# Substitutions in a minibinder against D-xylose 1-dehydrogenase

The target, D-xylose 1-dehydrogenase: MTRRLEGRVALISGTGGGQGRAAALRFVVDGAIVVGCDVNAEADAETARLVAEAGGQMTTMVCDLGDPDGARSWIDRAIIDHGRIDVLYNNASSAKFGSIAELSVEDWRFTIRNELDLVFLTTKFAWPYLAKQGGSIINVASTAGWQGSRGNGTIAHNATKGGVVAMTRQMALEGAPLGIRANSISPGFVITPGTRAFVDNPAVRAQLTANIPLGRPGEPEDIVGMAAFLASDEAAFITGADIIIDGGTTAC

The starting minibinder, 94 residues long: SEEKALKVLRQIGYYLSMYFGVKPTENVLDDVFENPEDFKGIKLVLDVLLELGDIDEFKELVREVMGGGASDEEVKEVAKEIKELYKEKKEKHQ

Predicted starting complex, target first:
């Protein structure tokens, strides 16, 4: 077992399920202390239970990271409990969709707030603590930041995830003299608890994977191993990068 | 309410359209029956919904679309209403 993150304090947002839960578990296996948060307290408590079963340490907090007070309180809790921040993993995300003609201004603003604003806010409040000894920022973007979608109204999601990729470059430049690295991951289609039963249907799977060269949908585990690597000293010369993990979807 | 269920279904349709690479739709229930070739993947997912004996997986999809702040009771009610609306629409087209 490689404990590449031994003793590191890792803040991971959106730990109530999906990729955030997988990240919390992977980081704990690598030796990190995880400070999680989610708007869903029950789901995040389940993640904490799973982390404890694996012999790890995790704290949870219910907070709305799109609110400056919520983002600040999450950072403050980590400092109260652990005195430092080594990794900031901006994973939490929520979007609304609609065609350009039909997407409401409210749904646009919802998506900006819950996919873009929170990345800035958590980073802003964590920055002084990351700057003390250096650290690693990992931002979850999307293939939507790189290409549009023929099949849905994604304009707000395209804007936010493209913005995350761009912001990551600036974080890397400002962070470099402080020993802070910043990188983003752009997942393609990754199975969620809500989609698993449908993706297990062979006809549904065939349609969903028709444009994925590796011939299968992604799993949360396909993403979080790269996140752990980017958080570790093995990635010491990697900053300002976006790593597309999409089974080849955007290569063709 | 029916209005809320249709709004959530519209969001599910957009979410699924992202991965199926099909036309966007504001009117999922109408389009899957009136334009089935254009919305084949979405219709297939809805047909699978009718085959599921337990709606727990569909509840999770509804929760994902509504956001994490929705109560379990609210998510369950919306999921049940969507399933009933699709069932009724399908029966009218058979």
């Amino acid at each position: 077992m490689t404990r590449r993150l031994e003793g590191r304090v890792a803040l991971i947002s959106g730990t109530g399920g999906g990729q955030g839960r997988a990240a919390a578990l992977r980081f704990v296996v690598d030796g990190a202390i995880v400070v999680g948060c989610d708007v869903n307290a029950e789901a995040d408590a389940e993640t904490a239970r799973l982390v404890a079963e694996a012999g790890g340490q995790m704290t949870t907090m219910v907070c709305d990271l799109g609110d400056p007070d919520g983002a600040r309180s999450w950072i403050d809790r980590a400092i109260i409990d652990h005195g430092r921040i080594d990794v900031l993993y901006n994973n939490a995300s929520s979007a609304k969709f609609g065609s350009i003609a039909e997407l409401s201004v409210e749904d646009w603003r919802f998506t900006i707030r819950n996919e873009l604003d929170l990345v800035f806010l958590t980073t802003k409040f964590a920055w002084p603590y990351l700057a003390k000894q250096g650290g690693s920022i990992i931002n979850v973007a999307s293939t939507a930041g790189w290409q549009g979608s023929r099949g849905n109204g994604t304009i707000a999601h395209n804007a936010t995830k493209g913005g995350v990729v761009a912001m990551t470059r600036q974080m890397a430049l400002e962070g470099a003299p402080l020993g802070i690295r910043a990188n983003s991951i752009s997942p393609g289609f990754v199975i969620t608890p809500g989609t698993r039963a449908f993706v297990d249907n062979p006809a549904v799977r065939a349609q969903l994977t028709a444009n994925i060269p590796l011939g299968r949908p992604g799993e949360p585990e396909d993403i979080v191993g790269m996140a752990a690597f980017l958080a570790s000293d093995e990635a010491a010369f990697i900053t300002g990068a976006d790593i597309i993990i999409d089974g080849g979807t955007t290569a063709c | 309410s029916e209005e809320k269920a249709l709004k959530v279904l519209r969001q599910i349709g957009y979410y699924l359209s992202m991965y199926f690479g099909v036309k966007p739709t504001e009117n999922v229930l109408d389009d899957v029956f009136e334009n089935p070739e254009d919305f084949k993947g979405i219709k297939l997912v809805l047909d699978v919904l009718l085959e599921l004996g337990d709606i727990d997986e569909f509840k999770e999809l509804v929760r994902e679309v509504m956001g994490g702040g929705a109560s379990d009771e609210e998510v369950k009610e919306v999921a049940k209403e969507i399933k009933e609306l699709y069932k009724e629409k399908k029966e009218k087209h058979q």

Binder helix 1 stretched from target K96 and F97 to a largely nonpolar patch around F198, V204 and L208. The following binder loop met target G151 and N152, helix 3 covered target F198, and helix 4 lay along target T192, P193 and G194.

All structures and binding outcomes here were predicted, not measured. Each step began from the best design so far, called the reference, and its substitutions were kept only where stated.

## Step 1: R63K

Versus the reference, R63K was predicted to bind about equally well. Arginine and lysine alike only grazed target N40 from helix 4, so the substitution preserved both the charge and the marginal contact.

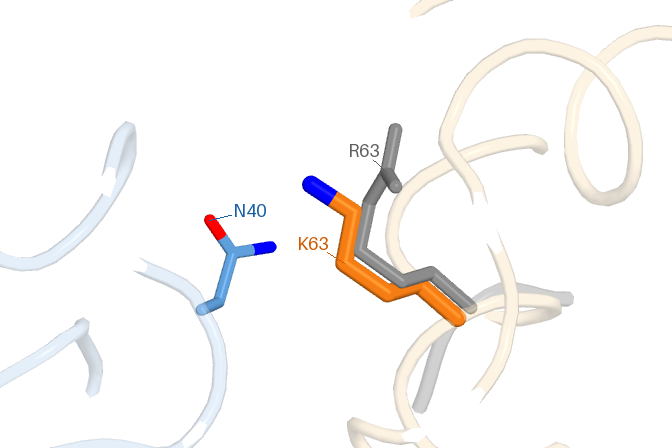
R63K beside target N40, with the old side chain gray, the new one orange and target residues blue. Here and below, any dashes link polar atoms that lie close in one sampled model; a bond that most other predictions lack is treated as absent in the text.

## Step 2: S17N and F20Y

The modeled pair S17N and F20Y appeared to leave binding largely unaffected. In binder helix 1, N17 hydrogen-bonded to target G151 and N152, which serine had only brushed. Binder Y20 retained target Q207 and L208 but lost V204. Gains and losses may have canceled.

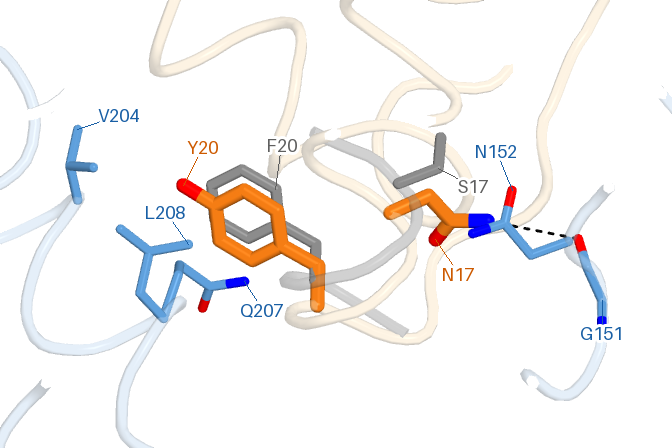
F20Y and S17N with target G151, N152, V204, Q207 and L208.

## Step 3: L44F

With L44F, the complex was expected to form about as readily. The larger helix 3 side chain reached target V204 as well as A203. Other binder residues traded contacts with target F198 and V204, suggesting that packing was merely redistributed.

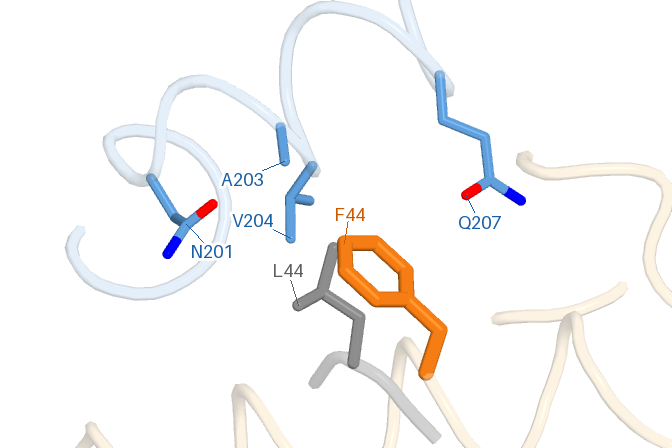
L44F among target N201, A203, V204 and Q207.

## Step 4: Q11I and F20A

Once Q11I and F20A were made, the predicted grip was far looser than the reference's. In helix 1, binder Q11 had hydrogen-bonded to the target F97 backbone, and binder F20 had covered target V204, Q207 and L208. Isoleucine's side chain cannot make that bond, and alanine offers little packing surface. Either loss could have mattered, but the variant could not be placed reliably.

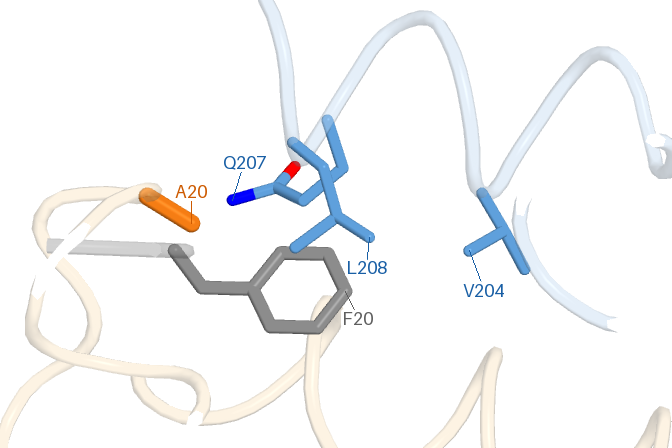
F20A with target V204, Q207 and L208.

## Step 5: Q11E and L44P

Against the reference, Q11E with L44P was computed to bind worse. Binder E11 formed a salt bridge with target K96, but lost the bond to target F97 and approached the like-charged D107. Binder P44 gave up packing against target A203 and, lacking a backbone NH, may have strained helix 3.

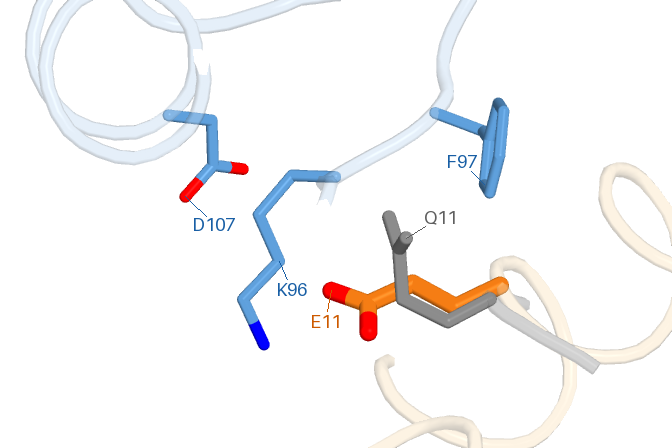
Q11E near target K96, F97 and D107.

## Step 6: V48A

When modeled, V48A appeared to leave binding much the same. Valine had rested against target F198 and N201 from helix 3, whereas alanine made no lasting contact. That packing was apparently dispensable.

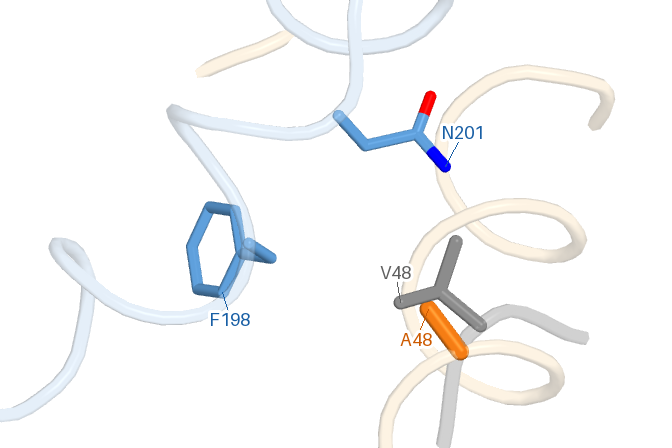
V48A with target F198 and N201.

## Step 7: E60Y and E64L

With E60Y and E64L in helix 4, the complex was predicted to form less readily. Binder Y60 touched target G194 in addition to P193. Binder L64 also touched G194, but could not replace glutamate's hydrogen bonds to target T192 and the G194 backbone, a plausible cause of the decline.

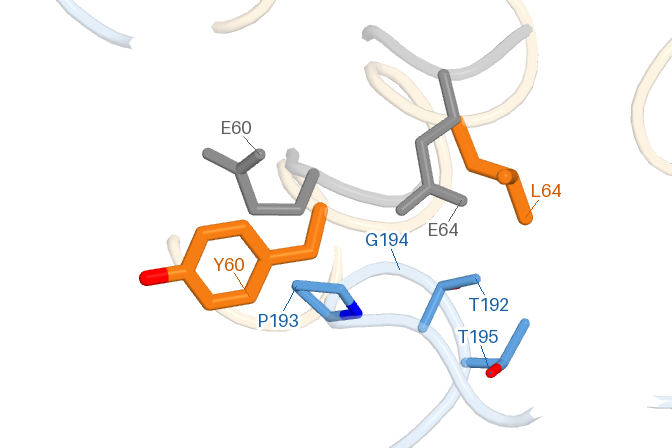
E64L and E60Y along target T192, P193, G194 and T195.

## Step 8: S17T and E64Y

After S17T and E64Y, the binder was expected to hold the target more loosely. Binder T17 gained hydrogen bonds to target N152, while binder Y64 lost those to target T192 and G194 and only skimmed S93 and S94. Suspicion again fell on removing the glutamate, although it was never changed alone.

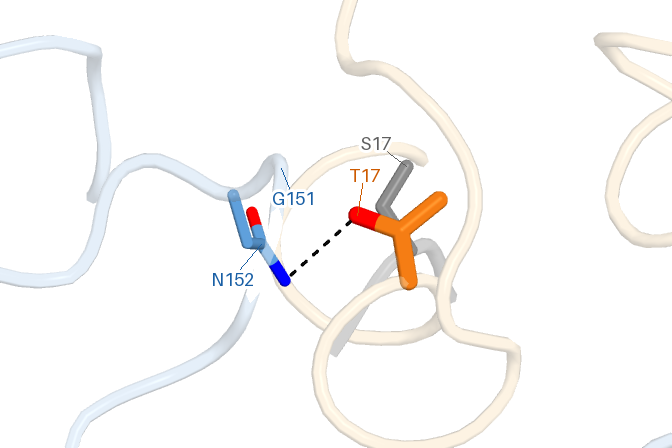
S17T beside target G151 and N152.

## Step 9: G21N and E60L

Versus the reference, G21N with E60L was predicted to bind better, and both were carried forward. Binder loop residue 21 went from grazing target R150 to having no stable contact. Binder L60 lay against target P193, as glutamate had. Leucine may suit that nonpolar ring better, but the contacts did not settle the cause.

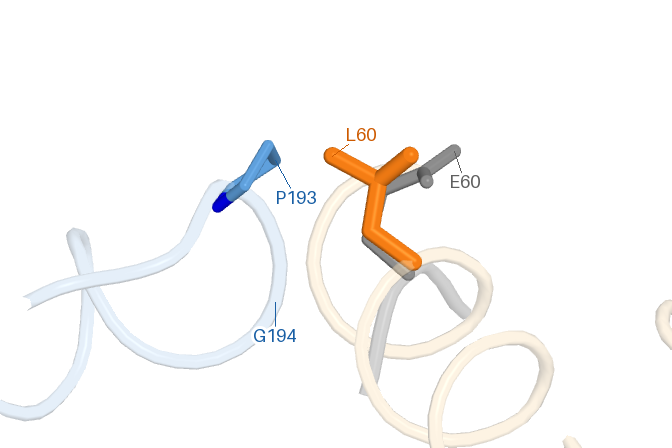
E60L with target P193 and G194.

## Step 10: Y15L and L61N

The modeled pair Y15L and L61N appeared to impair binding. In helix 1, binder L15 kept target F97 but lost T195. In helix 4, binder N61 lost target F198 and bonded to the G194 backbone, while binder E64 lost its own bond there. Reduced packing may thus have gone uncompensated.

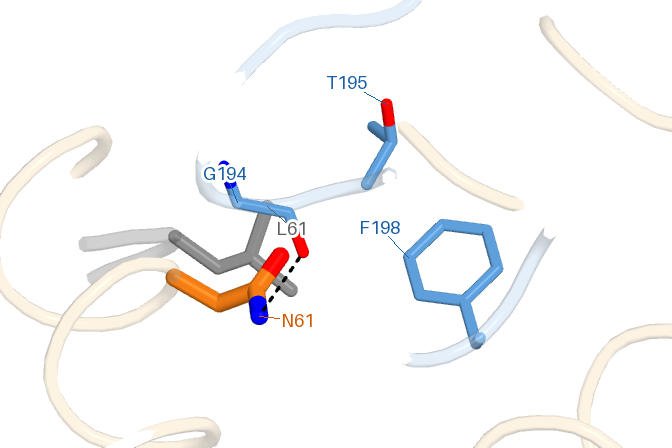
L61N near target G194, T195 and F198.

## Step 11: K40S

With K40S, the complex was expected to form about as readily. Both side chains scarcely reached target Q207 from helix 3, so the charge seemed to contribute little.

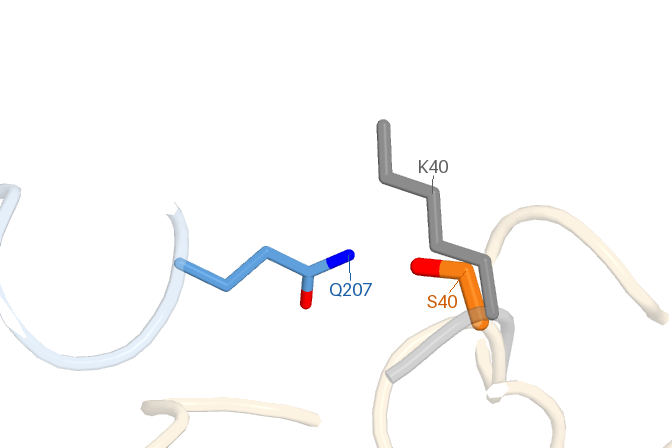
K40S beside target Q207.

## Step 12: P24I

Once P24I was made, the predicted grip tightened, and this variant became the reference. Proline had leaned on target G151 and N152 from the binder loop. Isoleucine's backbone hydrogen-bonded to N152, and binder Y14 gained packing there too. Replacing proline frees a backbone NH and relaxes the chain's geometry, which probably helped the loops pair.

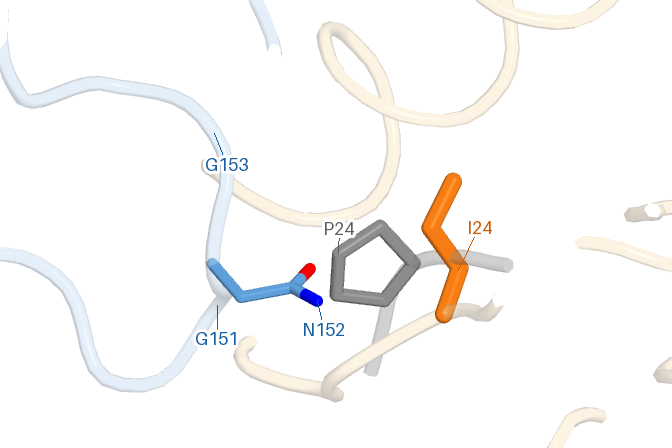
P24I with target G151, N152 and G153.

## Step 13: F20H and L61D

Compared with the reference, F20H with L61D was computed to bind far worse, and no trustworthy arrangement emerged. Binder F20 had contacted target Q207 and L208, and binder L61 had contacted target G194. Burying a more polar ring or a charged aspartate in these places was probably costly.

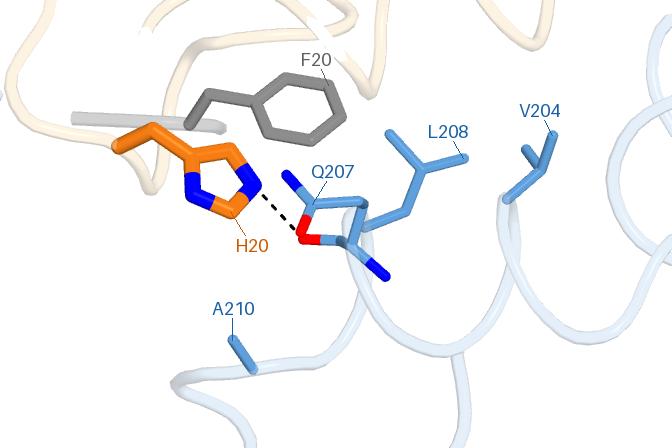
F20H with target V204, Q207, L208 and A210.

## Step 14: Y14H and V45S

When modeled together, Y14H and V45S appeared to enhance binding, and both entered the reference. In helix 1, binder H14 kept target F97, G98 and N152 but lost S99 and G153. In helix 3, binder S45 kept target F198 but lost V204. New hydrogen bonds joined binder Y15 to target A95 and binder S17 to target N152, so the smaller side chains perhaps let helix 1 settle better.

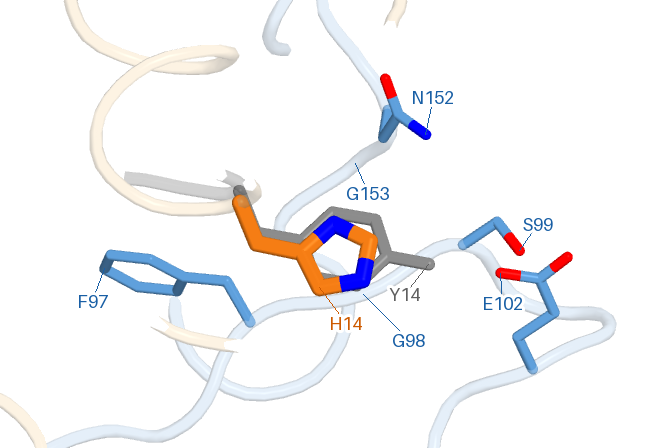
Y14H among target F97, G98, S99, E102, N152 and G153.

## Step 15: I24A and K40M

With I24A and K40M, the complex was predicted to form far less readily. The backbone bond from binder position 24 shifted from target N152 to G151, and binder Y15 and S17 lost their bonds to the target backbone. Binder M40, like lysine, hardly met target Q207. Since K40S had been tolerated, alanine was the likelier cause, though it was not tested alone.

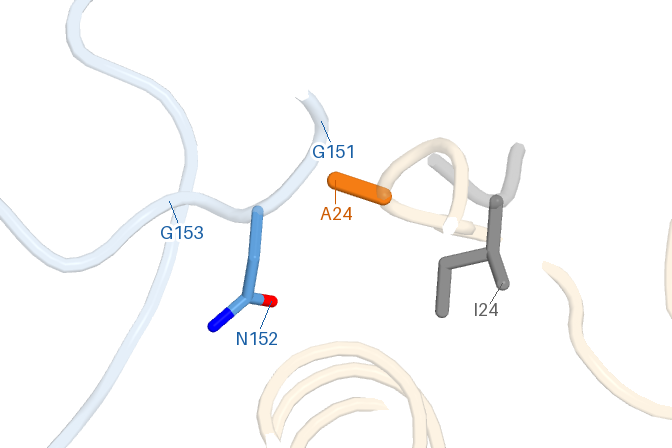
I24A near target G151, N152 and G153, with the old binder laid onto the new pose.

## Step 16: Q11M and G69M

After Q11M and G69M, the expected grip was looser than the reference's. Binder M11 lost the bond to target F97 and only brushed K96, while binder loop residue M69 gained packing against target V39. Binder H14 picked up a bond to target F97, but binder Y15 lost its bond to target A95. The gains apparently fell short of the losses.

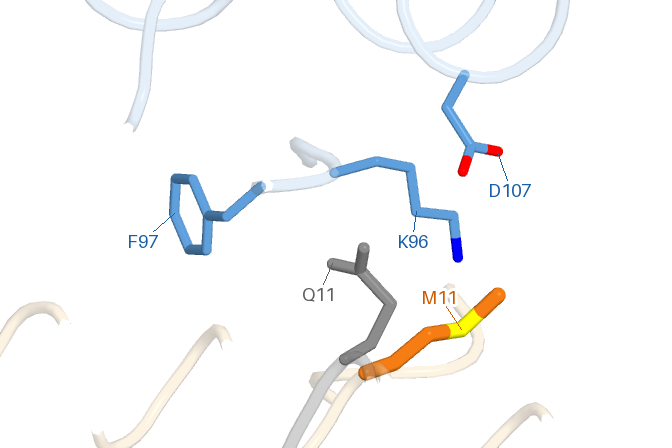
Q11M with target K96, F97 and D107.

## Step 17: E57I and M66R

Versus the reference, E57I with M66R in helix 4 was predicted to bind far worse. Binder I57 still touched target A197, but binder R66 lost methionine's backbone bond to target K96. Repulsion from that lysine may have contributed. Binder Y15 also lost target A95, and binder F20 lost target V204.

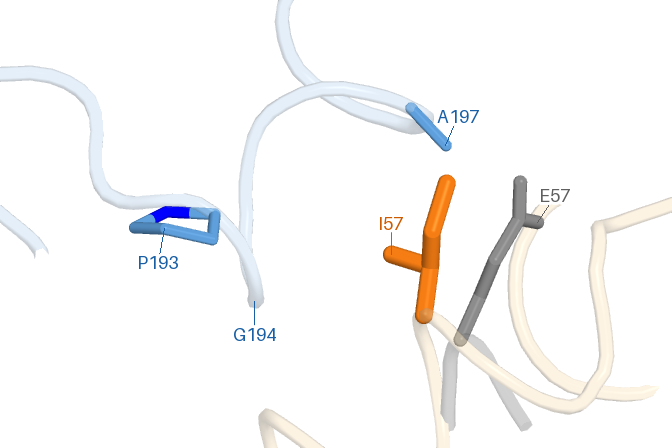
E57I near target P193, G194 and A197.

## The final design

The best design came from step 14 and carried Y14H, G21N, P24I, V45S and E60L. It was predicted to bind far better than the start, with a confidently modeled interface.

Its sequence: SEEKALKVLRQIGHYLSMYFNVKITENVLDDVFENPEDFKGIKLSLDVLLELGDIDEFKLLVREVMGGGASDEEVKEVAKEIKELYKEKKEKHQ

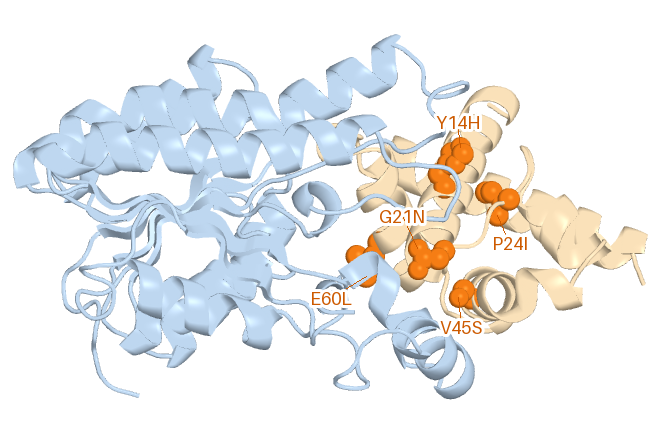
The final complex, with the target pale blue, the binder pale orange and side chains that differ from the start as orange spheres.

## What this target wanted from a binder

The predictions favored nonpolar packing bordered by hydrogen bonds, many involving backbone atoms. Aromatic residues at binder positions 19 and 20 covered target F189, F198, V204 and L208, and leucines at binder positions 60 and 61 met target P193 and G194.

Around that packing, the favored hydrogen bonds ran from binder Q11, Y15 and S17 to target F97, A95 and N152 respectively, from binder E64 to target T192 and G194, and from the backbone of binder V65 and M66 to target K96. Binder I24, facing target N152, gave the only gain traced to a single substitution, while the smaller binder residues H14 and S45 were favored as a pair. Binder positions 40, 44, 48 and 63 tolerated the single substitutions tried.

The predictions disfavored designs that replaced binder Q11 or E64, put alanine or histidine at 20, made 61 polar, or introduced A24, P44 or R66. Each of these warnings came from paired substitutions, so the blame on any one residue remained an inference.